Nanobody variants against LgrE

A tryptophan on a helix of linear gramicidin dehydrogenase LgrE stands out in this site, surrounded by framework and CDR3 side chains of the starting nanobody.

Target sequence: MADDRPVRLHCFAHSGGASPFQNWTVDVGPGVVPVPVLLPGGERRPGEPRVTTHEALIADLLPHFTDVGREPYVLYGHGLGAMVALCVTRALHEAGLPGPALLAVAAWPPPPAPADLPDTRGATDDELLQRLSSRGGVPLTSDEGVWLRAALPVIRADMELAESLHAALGRPSPAGPLRTPLLVISSQENPLARDSATGDWQAWTQGPIHSRTVPGRHFFSGSHELPRLLGRACRVVRRVEAQPVPVG

Starting nanobody: QVQLVETGGGLVQPGGSLRLSCTASGFTFSEANMNWVRQAPGKGLEWLSLISPGSTIISYADSVKGRFTISRDNAKNTLYLQMNSLQPDDTAVYFCARLDISFFLFGVDFKPHWGQGTQVTVSS

A model of the two together, with the target as the first chain:
């Protein structure tokens, strides 16, 4: 008979934690289980050293996905989490292991994006602030500059990992492009990240690419539309994958 | 709605100590990066310290490093600032702040939320 087991939706926050997804269970709807992906040193793993390299990230995360069996699953990543999800998908592909039935990405252009990421290694706080101020158009003497300084320790931590992931994803894979279908999600109200790169994502996969636009500027600031969209996508995956062959 | 309420300010002699508290509501405190900032009379805003949700990232401005200690109690939705070796230059209104940060390849987008503040006066 038809398999009624839910589709697991593995969710990668920009921050590497679970809190952006804690209310998603209702909105994703029936047949879907959101599963936050937790990084060392973050929420619920605060006693572990933070991961700052592609190699350490994959060593931590990949075992979680090698034991999922033959059941379909979906990955979703937002911001830096999109890069993490892409790295996991590529690592599974390179290992010849079953990847996700769908990779959904938001708020991050496809690698190799124009590399305007500041180099954080060896930079002093003043040097990093100056680079971020120039890139973001935020004068350091302004009130916004004070808030940029306040954010710097968190930004620095995220940038170290982002730099390592960017470098790894910029190298050609011996396994070639993915076969994974992609869902590229754009925000209507974020003109800086809005729907700029759907075609460039095609270089990453021989599978189909779908695009959807969701209202809101910050996907995790109370939006119900994003988890509802992801829930619908997961249910489509379940229907396509759940075509049992009657057995005697 | 985000609400941040600072308490613990007051008058203290030079060299003295105070402990500030900030009670948070209207958001999931245990998930937020939290900050202390201050504004001295006639001066601009000065960032003092940050603590991440799990207390794995803690940072201080040079002006307070070694004298001030930030901490949090996620079960009580409360942020703390222990201030030691206070000097007249520390006289200011002290605010706790939540700062929503989105980093993108195209720039940084942020939205600060902060309270009404608590007055600290260091005087003979």
């Amino acid at each position: 008979m038809a398999d009624d087991r839910p589709v697991r939706l593995h969710c990668f926050a920009h921050s590497g934690g679970a809190s952006p997804f804690q209310n998603w269970t209702v909105d994703v709807g029936p047949g879907v289980v959101p599963v936050p992906v937790l990084l060392p040193g973050g929420e619920r793993r605060p006693g572990e050293p933070r991961v700052t390299t592609h190699e350490a990230l994959i060593a931590d995360l990949l075992p979680h996905f090698t034991d999922v069996g033959r059941e379909p699953y979906v990955l979703y990543g937002h911001g830096l989490g999109a890069m993490v999800a892409l790295c996991v998908t590529r690592a599974l592909h390179e290992a010849g292991l079953p990847g996700p039935a769908l990779l959904a990405v938001a708020a991050w252009p496809p690698p190799p994006a124009p590399a305007d990421l500041p180099d954080t290694r060896g930079a002093t706080d003043d040097e990093l602030l100056q680079r971020l101020s120039s890139r973001g158009g935020v004068p350091l003497t302004s009130d916004e500059g004070v808030w940029l300084r306040a954010a710097l320790p968190v930004i620095r931590a995220d940038m170290e990992l982002a730099e390592s992931l960017h470098a790894a994803l910029g190298r050609p894979s011996p396994a070639g492009p993915l076969r994974t279908p992609l869902l590229v999600i754009s925000s209507q109200e974020n003109p800086l990240a809005r729907d700029s790169a759907t075609g460039d994502w095609q270089a990453w996969t021989q599978g189909p690419i779908h695009s959807r636009t969701v209202p809101g500027r910050h996907f995790f600031s109370g939006s119900h539309e994003l988890p509802r969209l992801l829930g619908r996508a997961c249910r489509v995956v379940r229907r396509v994958e759940a075509q049992p062959v009657p057995v005697g | 709605q985000v609400q941040l309420v600072e308490t613990g300010g007051g008058l203290v002699q030079p060299g003295g100590s105070l402990r500030l508290s900030c009670t948070a509501s209207g958001f999931t405190f245990s998930e937020a990066n939290m900050n202390w900032v201050r504004q001295a009379p006639g001066k601009g805003l000065e960032w003092l310290s940050l603590i991440s949700p799990g207390s794995t990232i803690i940072s201080y401005a040079d002006s307070v490093k070694g004298r001030f200690t930030i901490s949090r109690d996620n079960a009580k939705n409360t942020l703390y600032l222990q201030m030691n070796s206070l000097q007249p230059d520390d006289t200011a209104v002290y605010f706790c702040a939540r700062l929503d940060i989105s980093f993108f390849l195209f720039g940084v987008d942020f939205k600060p939320h902060w309270g009404q503040g608590t007055q600290v006066t260091v005087s003979s």

All structures and binding changes here are computed predictions, not measurements. Numbering is sequential along each chain and follows no antibody scheme. The baseline is the best design so far.

The first candidate changes G to F at position 54 in CDR2 and L to E at position 105 in CDR3. The glycine grazes target P46, while the leucine rests on target W108 and P109 and hydrogen-bonds through its backbone to R135. Under these changes, predicted affinity goes down. No reliable pose emerges, so any cost of placing charge on this nonpolar patch is conjecture.

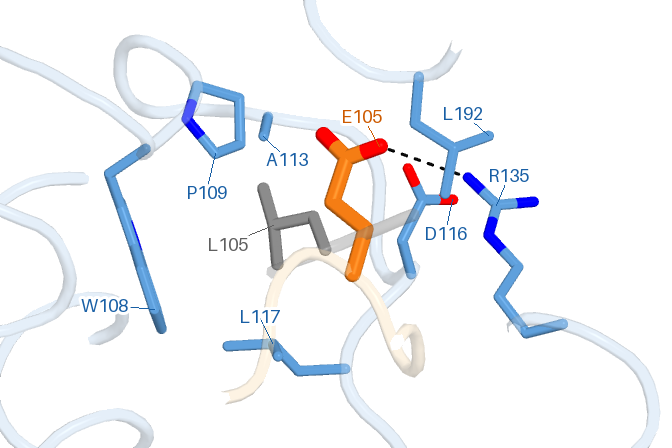
L to E at position 105, old side chain gray and new orange, with target W108, P109 and R135 in blue. The close-ups each come from a single predicted structure, whose polar contacts are dashed; some don't hold up in repeat predictions, and the text doesn't count them.

Next come L to P at position 105 and F to D at position 106, whose old side chains lie on target W108 and P109, and L192 and A193, respectively. According to the structural model, the pair increases binding, and it enters the baseline. Proline keeps leucine's contacts and adds target P114, while aspartate retains L192. Proline may stiffen the loop, though either change could be responsible.

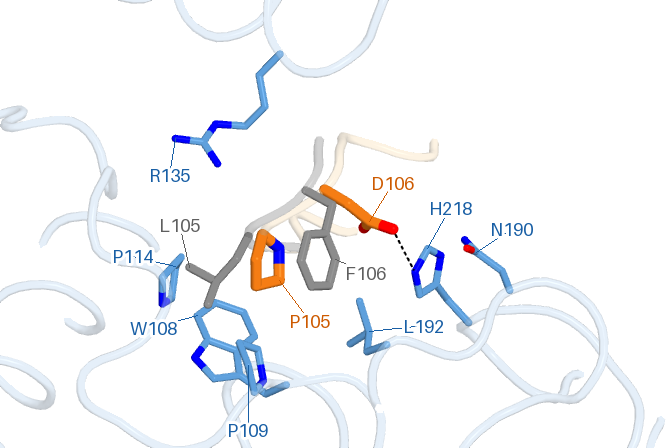
L to P at position 105 and F to D at position 106, with target W108, P114 and L192.

Also in CDR3, L to Y at position 99 accompanies D to S at position 109. The leucine touches target W147, A150 and A151, and the aspartate forms a salt bridge with target R217. Predicted binding goes down. Tyrosine keeps only W147, serine meets target F219, and binder L45 leaves the helix, suggesting that the larger ring disturbs the packing.

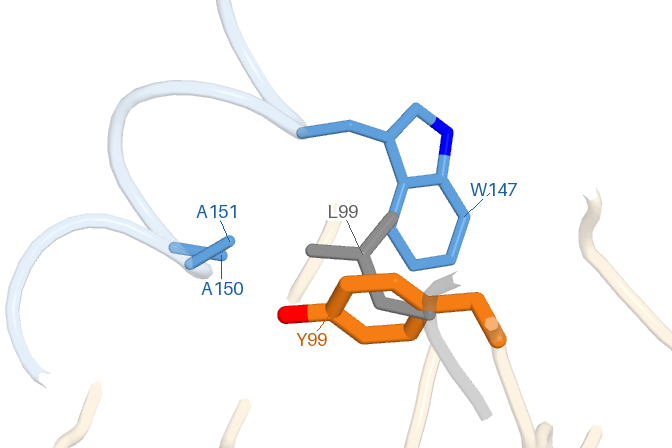
L to Y at position 99, with target W147, A150 and A151.

CDR2 is modified through L to P at position 50, which touches target V154, and I to V at position 57, which touches target R50 and P153. Modelled affinity falls. Proline hardly reaches V154 and valine loses R50, so reduced nonpolar coverage is a likely cause.

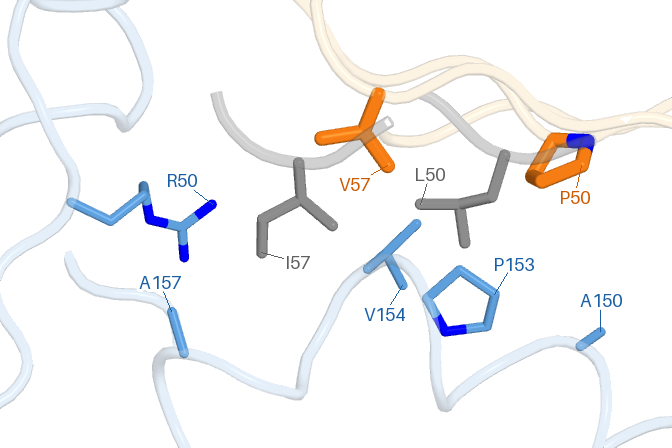
L to P at position 50 and I to V at position 57, with target R50, P153 and V154.

Changing D to R at position 109 reverses the charge paired with target R217. The binder is predicted to be about as potent as the baseline. Arginine lies against target H218 and F219, suggesting that the salt bridge is dispensable or that packing compensates. The baseline stands.

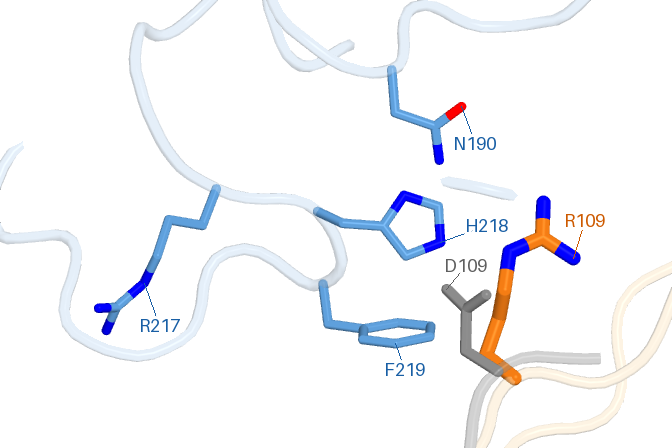
D to R at position 109, with target R217, H218 and F219.

Another candidate changes I to M at position 57, against target R50 and P153. In summary, the prediction is neutral, and isoleucine stays. Methionine trades target R50 for V154, probably covering a comparable surface.

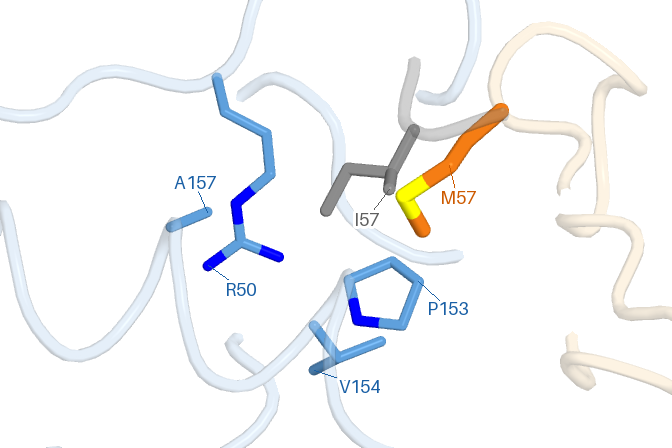
I to M at position 57, with target R50, P153 and V154.

In CDR3, F to S at position 104 removes a ring lodged against target H78, G79, A107 and H218. Under this change, predicted affinity goes up sharply, and serine joins the baseline. It touches target W108, while binder F103 gains target D158 and A162, and binder D100 gains target F219. The smaller residue probably lets its neighbors settle more closely.

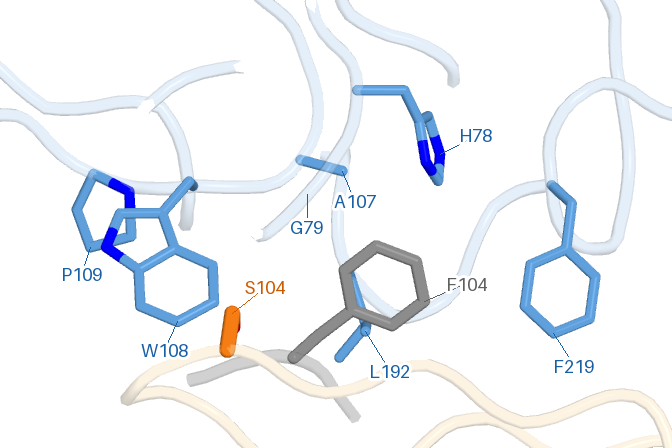
F to S at position 104, with target H78, A107 and W108.

The next pair is E to S at position 31 in CDR1 and D to T at position 109. The glutamate hydrogen-bonds to target S19 near the like-charged E43; the aspartate now hydrogen-bonds to target H218 and touches P191 and L192. According to the model, binding decreases. Serine touches only E43 and threonine just brushes H218, so the lost hydrogen bonds may go uncompensated.

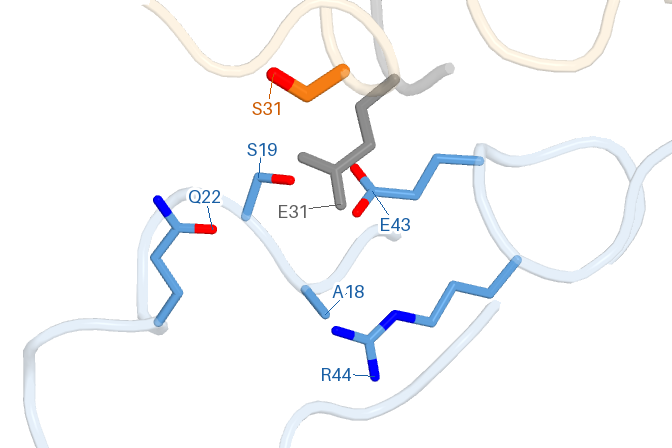
E to S at position 31, with target S19 and E43.

Changing F to L at position 103 replaces a CDR3 ring surrounded by target H14, W108, I155, D158, M159 and A162. Computed binding goes down. Leucine keeps W108, I155 and M159 but apparently underfills the pocket, and binder S102 loses its hydrogen bond to target H14.

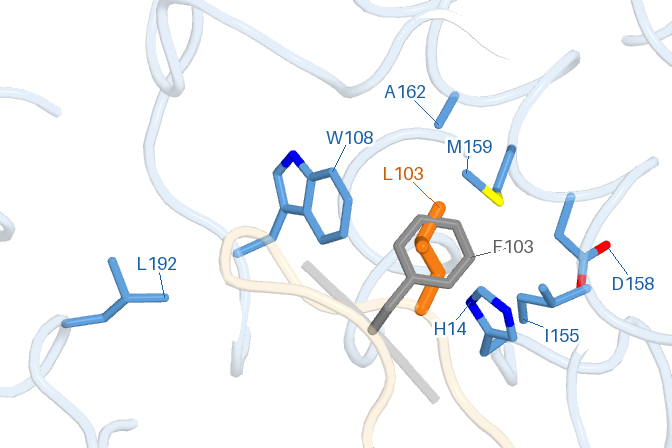
F to L at position 103, with target H14, W108 and M159.

CDR3 is next modified through F to N at position 110, where the ring meets target E144, W147 and L148. Predicted affinity falls steeply. Asparagine only skims the helix, and is probably too small and polar for this hydrophobic surface.

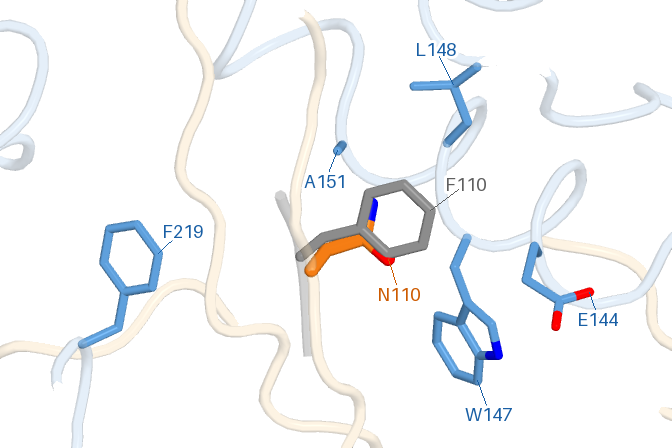
F to N at position 110, with target E144, W147 and L148.

Now made alone, L to Y at position 99 replaces the leucine against target W147, A150 and A151. This is expected to render the binder far less potent. Tyrosine hydrogen-bonds to the backbone of A150 and A151, but binder W47, I101 and S102 each lose an interaction. Its bulk likely displaces those neighbors.

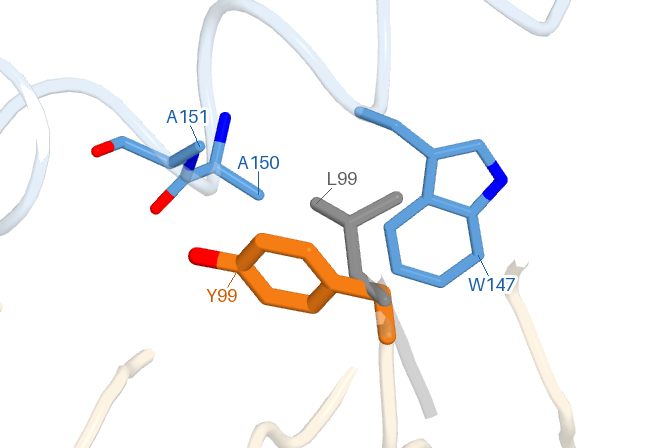
L to Y at position 99, with target W147, A150 and A151.

Another candidate combines E to G at position 31 with D to Y at position 109, replacing residues hydrogen-bonded to target S19 and H218, respectively. The prediction is an improvement, and both carry forward. Tyrosine lies on target H218 and F219. Glycine makes little contact, but binder T28, P53 and T56 engage target S19, E43 and G41. Aromatic packing and relief of repulsion near E43 may both contribute.

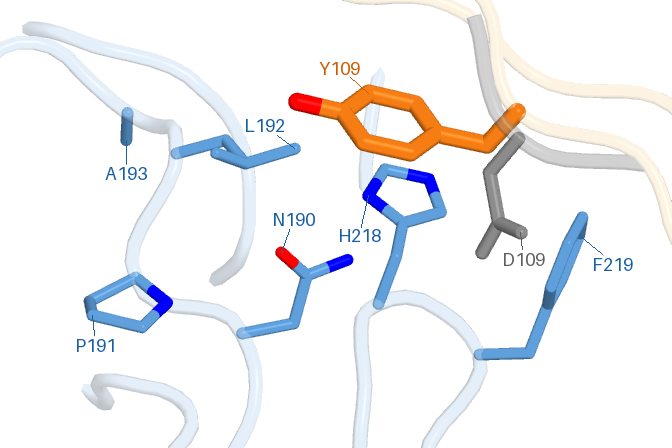
D to Y at position 109, with target H218 and F219.

Next are A to V at position 97, a CDR3 contact with target W147, and P to I at position 105. The proline touches target W108, P109 and L117, with backbone hydrogen bonds to R135 and R194. Under these changes, modelled affinity drops sharply. Isoleucine trades L117 for P114 and loses the R194 bond. Valine keeps W147, but binder L45 loses it. Crowding or a looser loop could be responsible.

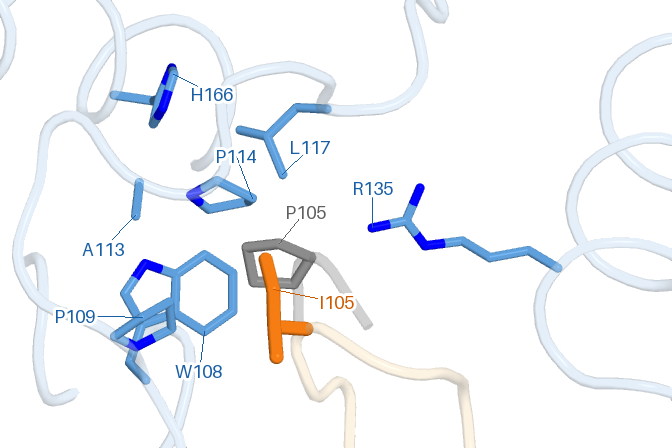
P to I at position 105, with target W108, P114 and L117.

Changing I to G at position 57 and Y to L at position 109 replaces residues against target R50, P153 and V154, and H218 and F219, respectively. According to the model, binding decreases greatly. Glycine holds no lasting contact, binder L50 loses target V154, and the new leucine shifts to target P191 and L192. Both patches probably suffer.

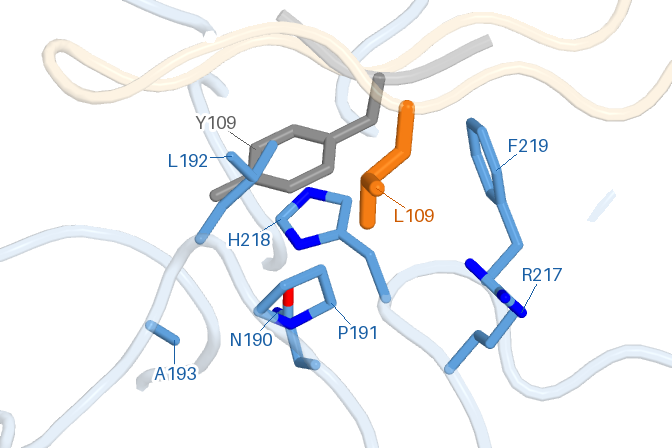
Y to L at position 109, with target P191, L192, H218 and F219.

A further candidate pairs S to T at position 104, beside target W108, with F to I at position 110, against target E144, W147 and L148. Predicted binding stays about level, and neither change is kept. Threonine retains W108, while isoleucine covers target W147, L148 and A151, suggesting that hydrophobic bulk can substitute for the ring.

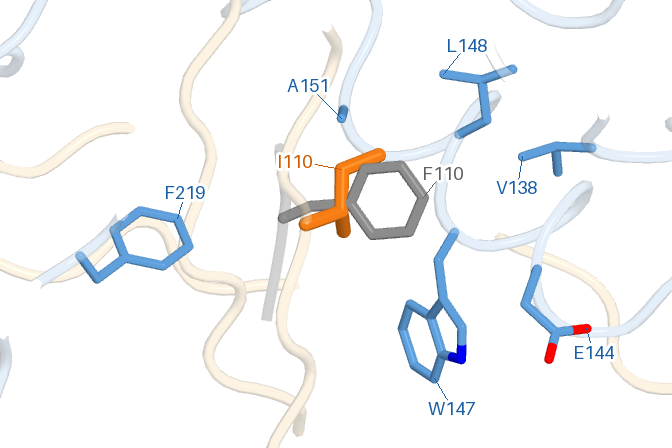
F to I at position 110, with target W147, L148 and A151.

The best design carries G31, S104, P105, D106 and Y109. It is predicted to bind far better than the start, with a confidently modelled interface.

Final sequence: QVQLVETGGGLVQPGGSLRLSCTASGFTFSGANMNWVRQAPGKGLEWLSLISPGSTIISYADSVKGRFTISRDNAKNTLYLQMNSLQPDDTAVYFCARLDISFSPDGVYFKPHWGQGTQVTVSS

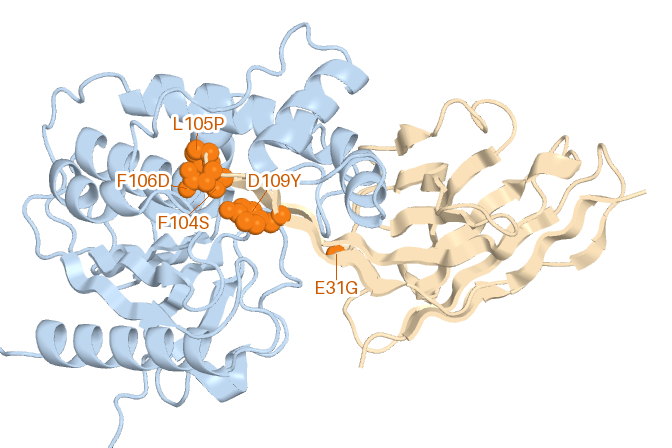
The final complex, target pale blue and binder pale orange, with side chains that differ from the start as orange spheres.

The predictions favor a hydrophobic collar around target W147, formed by binder V37, L45, A97, L99, F110, P112 and W114, with binder L50 and isoleucine or methionine at 57 covering the helix farther along. In CDR3 they favor phenylalanine at 103 beside a small residue at 104. Binder P105 with D106, and G31 with Y109, are supported only as pairs. They disfavor tyrosine at 99, leucine at 103 and asparagine at 110 and, less certainly because other changes came along, shortening 57 or replacing the proline at 105.